Mutating a nanobody against a Holliday junction resolvase

How does a binder grip a surface made largely of nonpolar side chains on strands, bordered by loops that carry charges and exposed glycine backbone? That is the problem posed by this site on a Holliday junction resolvase, an enzyme that cuts four-way DNA junctions. All structures and binding changes below come from a computational model, and none has been observed in an experiment.

Target sequence: MKTKYKGYRVERKIKQNLEREGWIVVRAGGSFGKADLVCIKKGVCVFFQVKSTRKDKIYYKGYMGKMLEGFPFYVVVDFGYGDIEVFEPANVLEKGKGENFEEFIRKFC

Starting nanobody: QVQLQESGGGLVQAGGSLRLSCAASGNTADIVYMGWYRQAPGKEREFVAAIMIGDITGYADSVKGRFTISRDNAKNTVYLQMNSLKPEDTAVYYCASDFGEYWGQGTQVTVSS

In silico complex, binder last:
């Protein structure tokens, strides 16, 4: 089952968390499908691809570069139950192996 | 509806400089991203440089230190200053907004050895 609403809800949650921490968040609609969000805060711009799963890992098949359009690119995975983690792109993104999302976005204060 | 028009291309000797301009018109208020791309014959279009809102810039490794992107908000124009040009910089240069949603027609840059 593919659920557009589940992906949309996770993306909105990520966006809201970023905005609460002072980020400007824009949908990356024309990124050639590589990123979902462009996130901007004083002197910093990053791209995020957003994923979610209830499993212990995700087999990531998207953009594999660490940079997109001259800016850092990361994959954000919502594993559920409050566990949101940030990864550099890799073939397998495993729960517990990423950086905590809230810590990641706050270090740019 | 955004229209982009490049200018400033031409023929230049290796080691020389050119400045490209990309003038944006239409509904420009929502533009977050302006970028330069280039395409040499028989090759895929590649990223060159970009400028985001807040004047945050990014560059491809092949041009870093030689090319500078800048913006004049009063003129809705983005510039690409290209210094220390090499024959491998020869390409059609395209301006793009909104991550490739809008493209200009391109301007030819030819660098002779």
């Amino acid at each position: 089952m593919k659920t557009k609403y589940k992906g949309y809800r996770v993306e909105r949650k990520i966006k809201q968390n970023l905005e609460r921490e002072g980020w400007i968040v824009v949908r990356a609609g024309g990124s050639f499908g590589k990123a979902d969000l462009v996130c901007i805060k004083k002197g910093v711009c990053v791209f995020f691809q957003v994923k979610s799963t209830r499993k212990d890992k995700i087999y990531y098949k998207g953009y594999m570069g660490k940079m997109l359009e001259g800016f850092p690119f990361y994959v954000v995975v919502d594993f559920g139950y409050g566990d949101i983690e940030v990864f550099e792109p890799a073939n397998v993104l495993e729960k517990g192996k990423g950086e905590n999302f809230e810590e990641f976005i706050r270090k740019f204060c | 509806q955004v229209q982009l028009q490049e200018s400033g291309g031409g023929l230049v000797q290796a080691g020389g400089s050119l400045r490209l301009s990309c003038a944006a018109s239409g509904n420009t208020a929502d533009i977050v991203y302006m970028g330069w791309y280039r395409q040499a014959p028989g090759k895929e279009r590649e990223f060159v440089a970009a400028i985001m809102i807040g004047d945050i810039t990014g560059y491809a490794d092949s041009v870093k230190g030689r090319f500078t992107i800048s913006r004049d908000n009063a003129k809705n124009t983005v510039y690409l200053q290209m210094n220390s040009l090499k024959p491998e910089d020869t390409a059609v240069y395209y301006c793009a907004s909104d991550f490739g949603e809008y493209w200009g027609q391109g301007t030819q840059v030819t660098v002779s050895s």

Residues are numbered sequentially along each chain, not by an antibody scheme. At the start, the nanobody's CDR2 loop lies across the target's Ile40, Cys45 and Phe71, its CDR3 reaches target Val38 and Phe47, and its Tyr33 and Tyr37 hydrogen-bond to target Glu69. All mutations are in the nanobody, and each mutant is compared with the parent sequence, meaning the best design so far.

Mutant 1. What does Y59F+D98Q do, given that Tyr59 in CDR2 only grazes target Gly70 and Asp98 in CDR3 only grazes target Gly30? Prediction: Computed binding is about the same, and the parent sequence stays. Phe59 still brushes Gly70, while Gln98 finds no lasting partner. The lost hydroxyl and charge seem to contribute little.

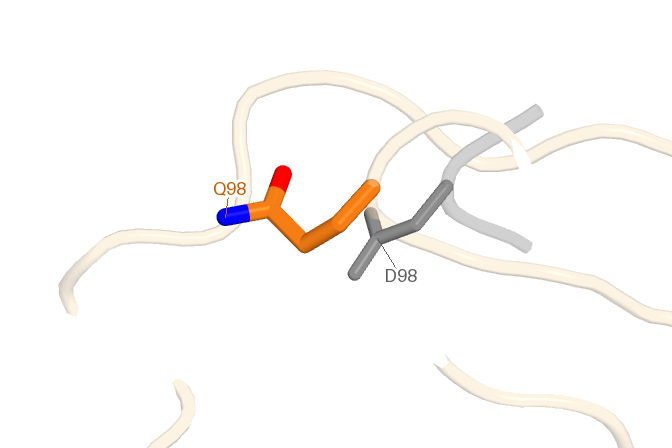
D98Q, with no target residue near enough to draw; close-ups show the old side chain in gray, the new in orange and target residues in blue. In every panel, a dashed line is a polar contact in that particular model; some don't hold up in repeat predictions, and the text doesn't count them.

Mutant 2. Met52 in CDR2 rests on target Cys45, Phe47 and Phe71. What follows from M52V? Prediction: Computed binding goes up, and this becomes the parent sequence. Val52 keeps Cys45 and Phe71 but no longer reaches Phe47. A compact side chain may fill this nonpolar spot with less flexibility to give up than methionine.

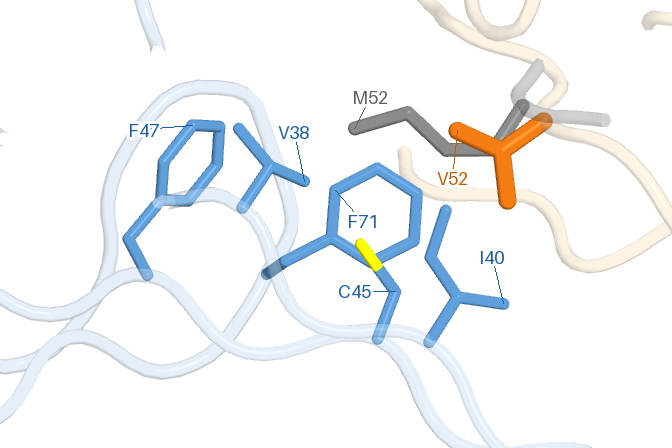
M52V beside target Ile40, Cys45, Phe47 and Phe71.

Mutant 3. In CDR2, Gly58 lightly touches target Gly70 and Phe71, and Tyr59 skims Gly70. How does G58V+Y59N fare? Prediction: The pair is predicted to diminish binding sharply and is dropped. The model cannot place this mutant reliably. Valine may crowd a spot where glycine takes up no room, though Asn59 could also be responsible.

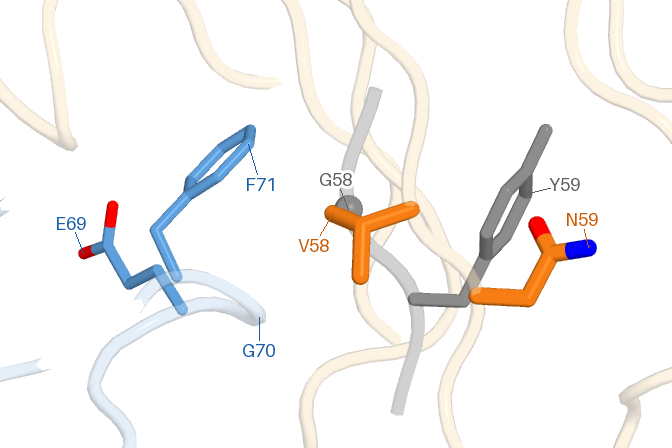
G58V+Y59N near target Glu69, Gly70 and Phe71.

Mutant 4. Tyr33 in CDR1 lies against target Phe32 in this parent sequence. What happens when Y33F removes its hydroxyl? Prediction: Computed binding holds roughly steady, so Tyr33 stays. Phe33 makes only a glancing contact with target Glu69, and the nanobody's Phe99 picks up target Ala28. The hydroxyl appears dispensable here.

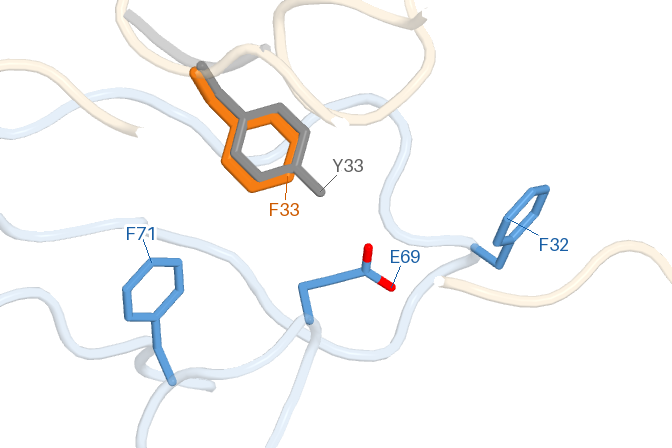
Y33F with target Phe32, Glu69 and Phe71.

Mutant 5. What comes of T57S+G58N in CDR2, where Thr57 brushes target Phe71 and Gly58 brushes both Gly70 and Phe71? Prediction: Computed binding goes down, and neither mutation is kept. Ser57 remains marginal, while Asn58 hydrogen-bonds to the Gly70 backbone and leans on Phe71. The new bond may not repay the cost of replacing a flexible glycine, although the effect of Ser57 cannot be separated out.

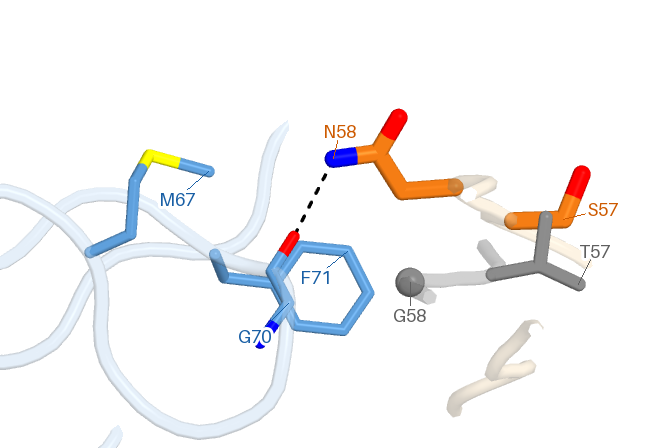
T57S+G58N near target Met67, Gly70 and Phe71.

Mutant 6. Tyr33 meets target Phe32, and Ile56 in CDR2 sits against target Gly43, Val44 and Phe71. What is the effect of Y33M+I56W? Prediction: Computed binding goes down steeply, with no dependable model of the complex, and the parent sequence stands. Tryptophan may be too bulky so close to the target's backbone, but losing the ring at position 33 could also matter.

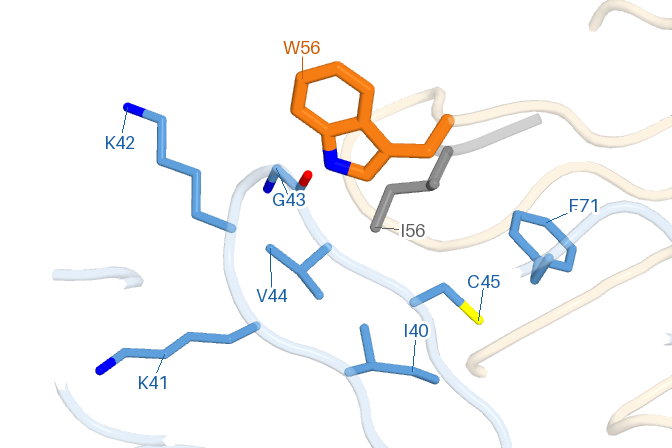
I56W beside target Gly43, Val44, Cys45 and Phe71.

Mutant 7. Val32 in CDR1 contacts target Val26, while Thr57 just reaches target Phe71. What does V32M+T57Y bring? Prediction: These mutations are predicted to diminish binding greatly and are discarded. The docking is too uncertain to read contacts from. Both side chains grow, so either might push the surfaces apart.

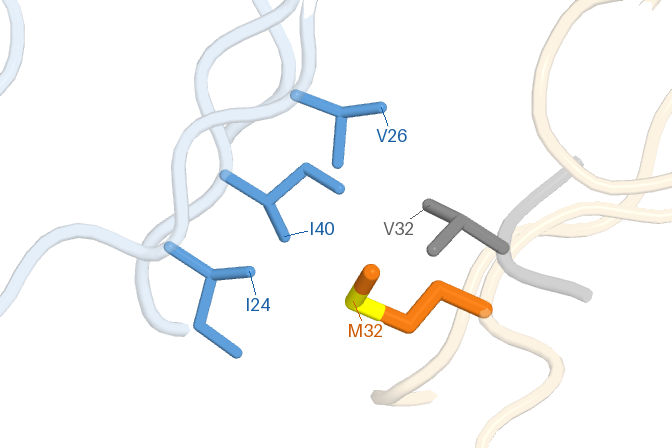
V32M near target Ile24, Val26 and Ile40.

Mutant 8. How does binding respond to I56V+T57D, with Ile56 on target Gly43, Val44 and Phe71, and Thr57 at the edge of Phe71? Prediction: Computed binding goes far down, no trustworthy arrangement emerges, and the pair is set aside. Aspartate brings a negative charge near an aromatic ring and the loop bearing target Glu69, a plausible penalty. This mutant alone cannot separate that from the shortening at position 56.

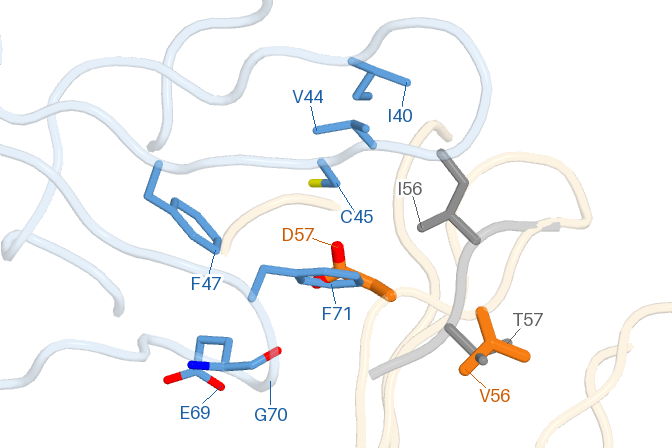
I56V+T57D overlaid on the parent sequence's pose, with target Val44, Cys45, Glu69 and Phe71.

Mutant 9. Val52 touches target Cys45 and Phe71, and Ile56 touches target Gly43, Val44 and Phe71. What about V52H+I56T? Prediction: The combination is predicted to diminish binding severely and is not carried forward. The model settles on no convincing complex. Both mutations put polar atoms on a greasy patch, where they would probably shed water without finding replacement hydrogen bonds.

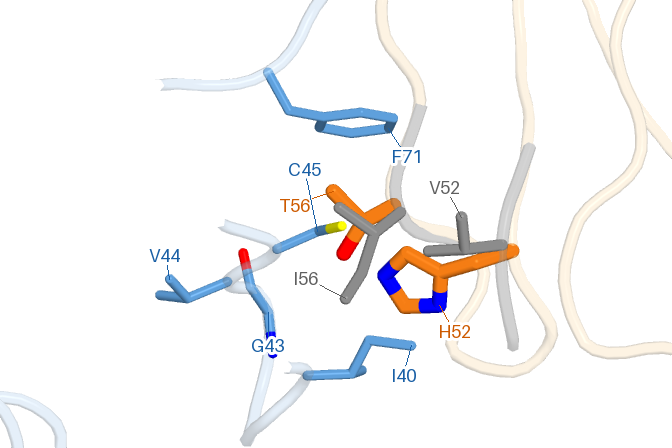
V52H+I56T overlaid on the parent sequence's pose, with target Ile40, Val44, Cys45 and Phe71.

Mutant 10. What does I56R do on its own to the spot where Ile56 meets target Gly43, Val44 and Phe71? Prediction: A large drop in computed binding follows, with no reliable placement, so Ile56 remains. Arginine is long and charged, which likely suits neither the nonpolar surface nor the nearby target Lys41 and Lys42.

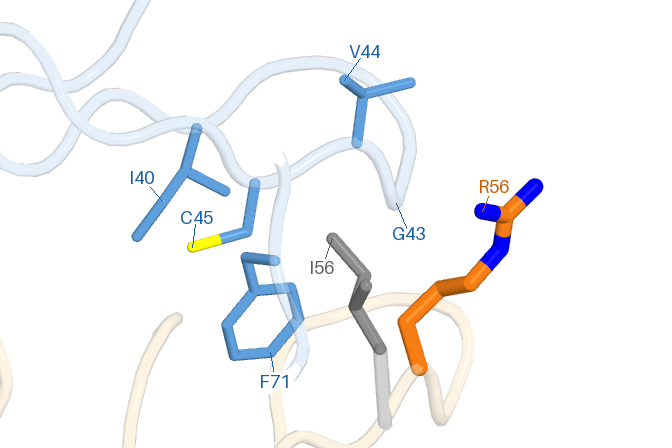
I56R among target Ile40, Gly43, Val44, Cys45 and Phe71.

Mutant 11. Ile56 rests on target Gly43, Val44 and Phe71, and Gly100 in CDR3 skims target Phe32. Where does I56V+G100K lead? Prediction: The pair is predicted to boost binding and gives the new parent sequence. Val56 retains isoleucine's partners and also touches target Cys45. Lys100 lies against Phe32 and forms a salt bridge with target Glu69. Snugger packing, charge pairing or both may explain the gain. Since valine is acceptable here, Asp57 becomes the likelier culprit in mutant 8.

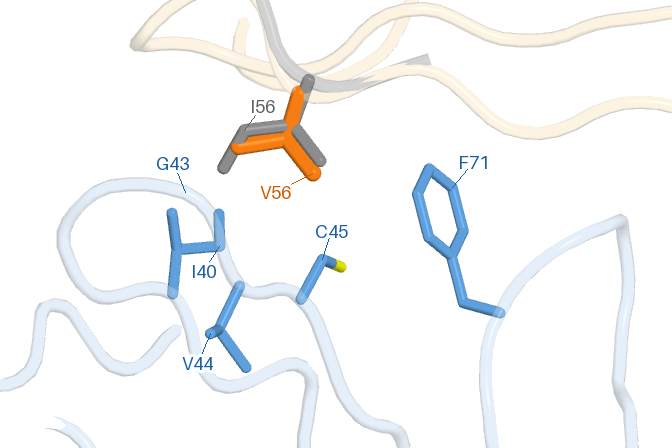
I56V with target Gly43, Val44, Cys45 and Phe71.

Mutant 12. Val52 now contacts target Ile40, Cys45 and Phe71, and Thr57 still grazes Phe71. What results from V52P+T57Y? Prediction: Computed binding goes down heavily, and the parent sequence is retained. The new residues touch the same partners, but elsewhere the nanobody's Val32, Ile53 and Phe99 lose target Val26, Ile40 and Phe47, respectively, while some other contacts form. Proline may distort CDR2, or Tyr57, also present in mutant 7, may shift the fit.

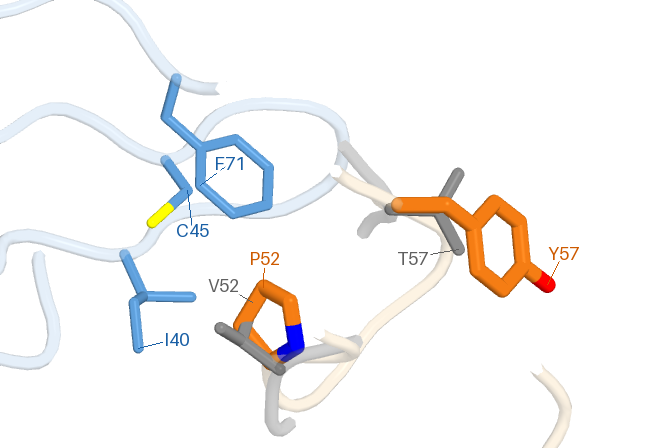
V52P+T57Y beside target Ile40, Cys45 and Phe71.

Mutant 13. What happens with V56P+T57S, when Val56 spans target Gly43, Val44, Cys45 and Phe71, and Thr57 borders Phe71? Prediction: The mutant is predicted to diminish binding strongly and is left behind. Pro56 keeps only Gly43 and Val44, and Ser57 stays peripheral. The nanobody's Phe99 trades target Phe47 for Val26 and a backbone hydrogen bond to Ser31. Weaker coverage of the nonpolar patch is a likely cause.

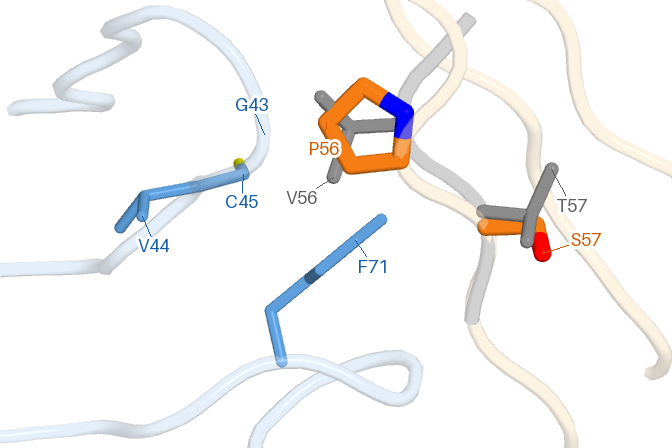
V56P+T57S near target Gly43, Val44, Cys45 and Phe71.

Mutant 14. Gly58 has faint contact with target Gly70 and Phe71, as Tyr59 does with Gly70. How does G58S+Y59F compare? Prediction: Computed binding goes down, so the parent sequence is unchanged. Ser58 presses on both residues and hydrogen-bonds to the Gly70 backbone, while Phe59 drifts out of contact. The nanobody's Tyr33 loses a hydrogen bond to target Glu69, and Lys100 leaves target Phe32. Because Y59F was tolerated in mutant 1, suspicion falls on replacing the glycine.

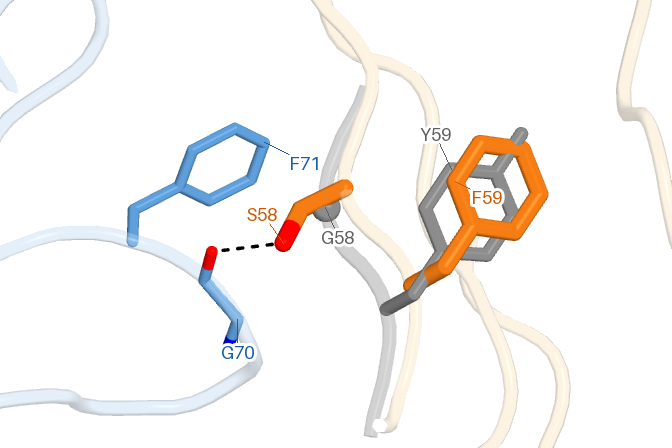
G58S+Y59F beside target Gly70 and Phe71.

Mutant 15. Gly54 in CDR2 has no consistent partner, while Phe99 in CDR3 sits among target Phe32, Val38 and Phe47. What does G54L+F99W change? Prediction: Computed binding goes up, and both mutations enter the parent sequence. Leu54 reaches target Ile24, Ile40 and Lys41, and Trp99 keeps phenylalanine's three partners with a broader ring. Extra buried nonpolar surface probably outweighs the loss of the hydrogen bond from nanobody Tyr33 to target Glu69, though neither mutation can be credited alone.

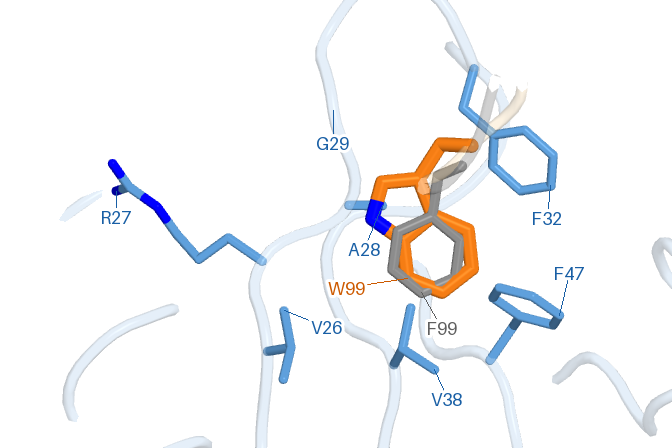
F99W with target Val26, Phe32, Val38 and Phe47.

Mutant 16. What is the outcome of V52T+G58W, with Val52 on target Ile40, Cys45 and Phe71, and Gly58 just touching target Gly70 and Phe71? Prediction: Computed binding goes down drastically, the model yields no credible complex, and the pair is rejected. Threonine puts a hydroxyl into nonpolar surroundings, and tryptophan demands space that glycine does not. Either could be enough.

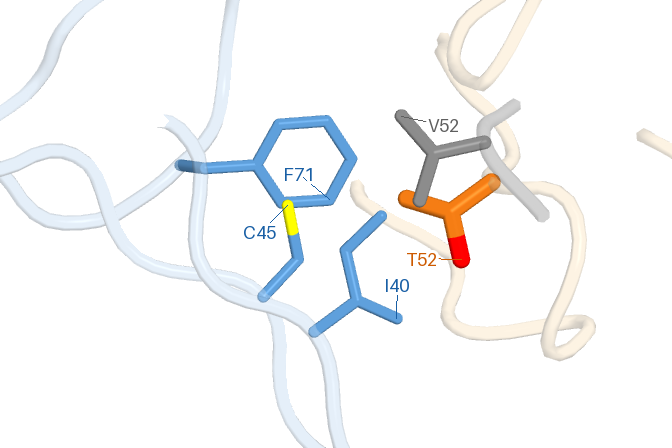
V52T near target Ile40, Cys45 and Phe71.

Mutant 17. V52I adds one carbon to the side chain that meets target Ile40, Cys45 and Phe71. What does that do? Prediction: It is predicted to diminish binding substantially, so Val52 stays. Ile52 keeps all three partners, but the nanobody's Val56 loses Cys45. The longer branched side chain may prop its neighbour away, although the contacts hardly explain so large an effect.

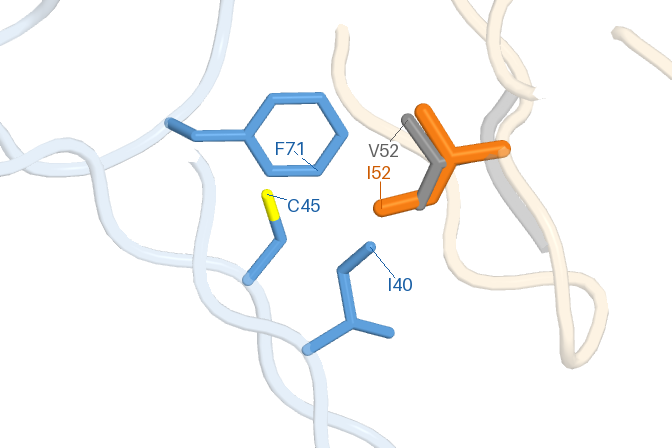
V52I against target Ile40, Cys45 and Phe71.

Mutant 18. Val56 covers target Gly43, Val44, Cys45 and Phe71. What follows from V56L? Prediction: Computed binding goes down by a wide margin, and Val56 is kept. Leu56 loses Phe71, the nanobody's Val52 loses target Ile40, and its Leu54 loses target Ile24 and Lys41, though Tyr33 regains its bond to target Glu69. Leucine branches farther from the backbone and may unseat the whole loop.

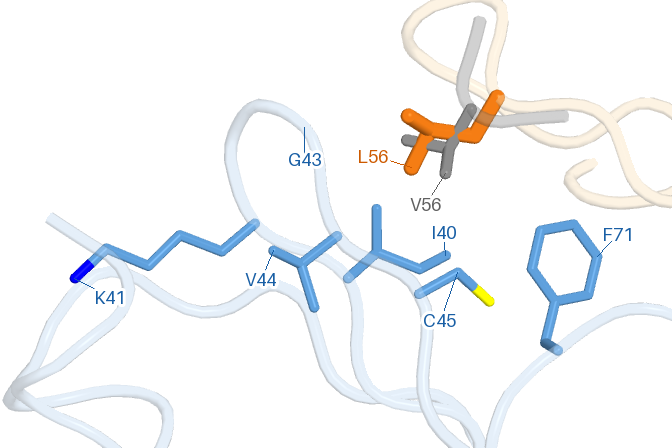
V56L among target Ile40, Gly43, Val44, Cys45 and Phe71.

The best design overall is mutant 15, carrying M52V+G54L+I56V+F99W+G100K. Its predicted binding is far better than that of the starting nanobody, and the model is moderately confident of its interface.

Final nanobody: QVQLQESGGGLVQAGGSLRLSCAASGNTADIVYMGWYRQAPGKEREFVAAIVILDVTGYADSVKGRFTISRDNAKNTVYLQMNSLKPEDTAVYYCASDWKEYWGQGTQVTVSS

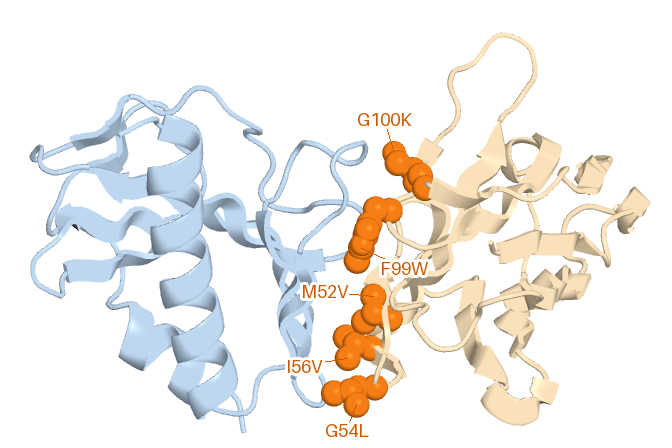
The final complex, with the target pale blue, the nanobody pale orange and the mutated side chains as orange spheres.

What, then, does this target want from a binder? The predictions favor closely fitted nonpolar side chains in CDR2, over the target's Ile40, Cys45 and Phe71. Valine suits nanobody positions 52 and 56, while Ile53 and Leu54 extend the cover to target Ile24. In CDR3, the favored design sets a large aromatic ring at position 99 against target Phe32, Val38 and Phe47. Its Lys100 also rests on target Phe32, but the salt bridge is absent from the final model. Around these, nanobody Val32 meets target Val26, and the framework's Tyr37 and Phe47 hold the target's Glu69 loop.

The predictions argue against polar or charged residues, proline and extra bulk at nanobody positions 52 and 56, where even one added carbon can be costly. They also favor leaving Thr57 and Gly58 alone, although those were changed only in pairs. A new hydrogen bond to the target's Gly70 backbone brings no computed gain in either mutant that forms it, so preserving the nonpolar fit appears to matter more.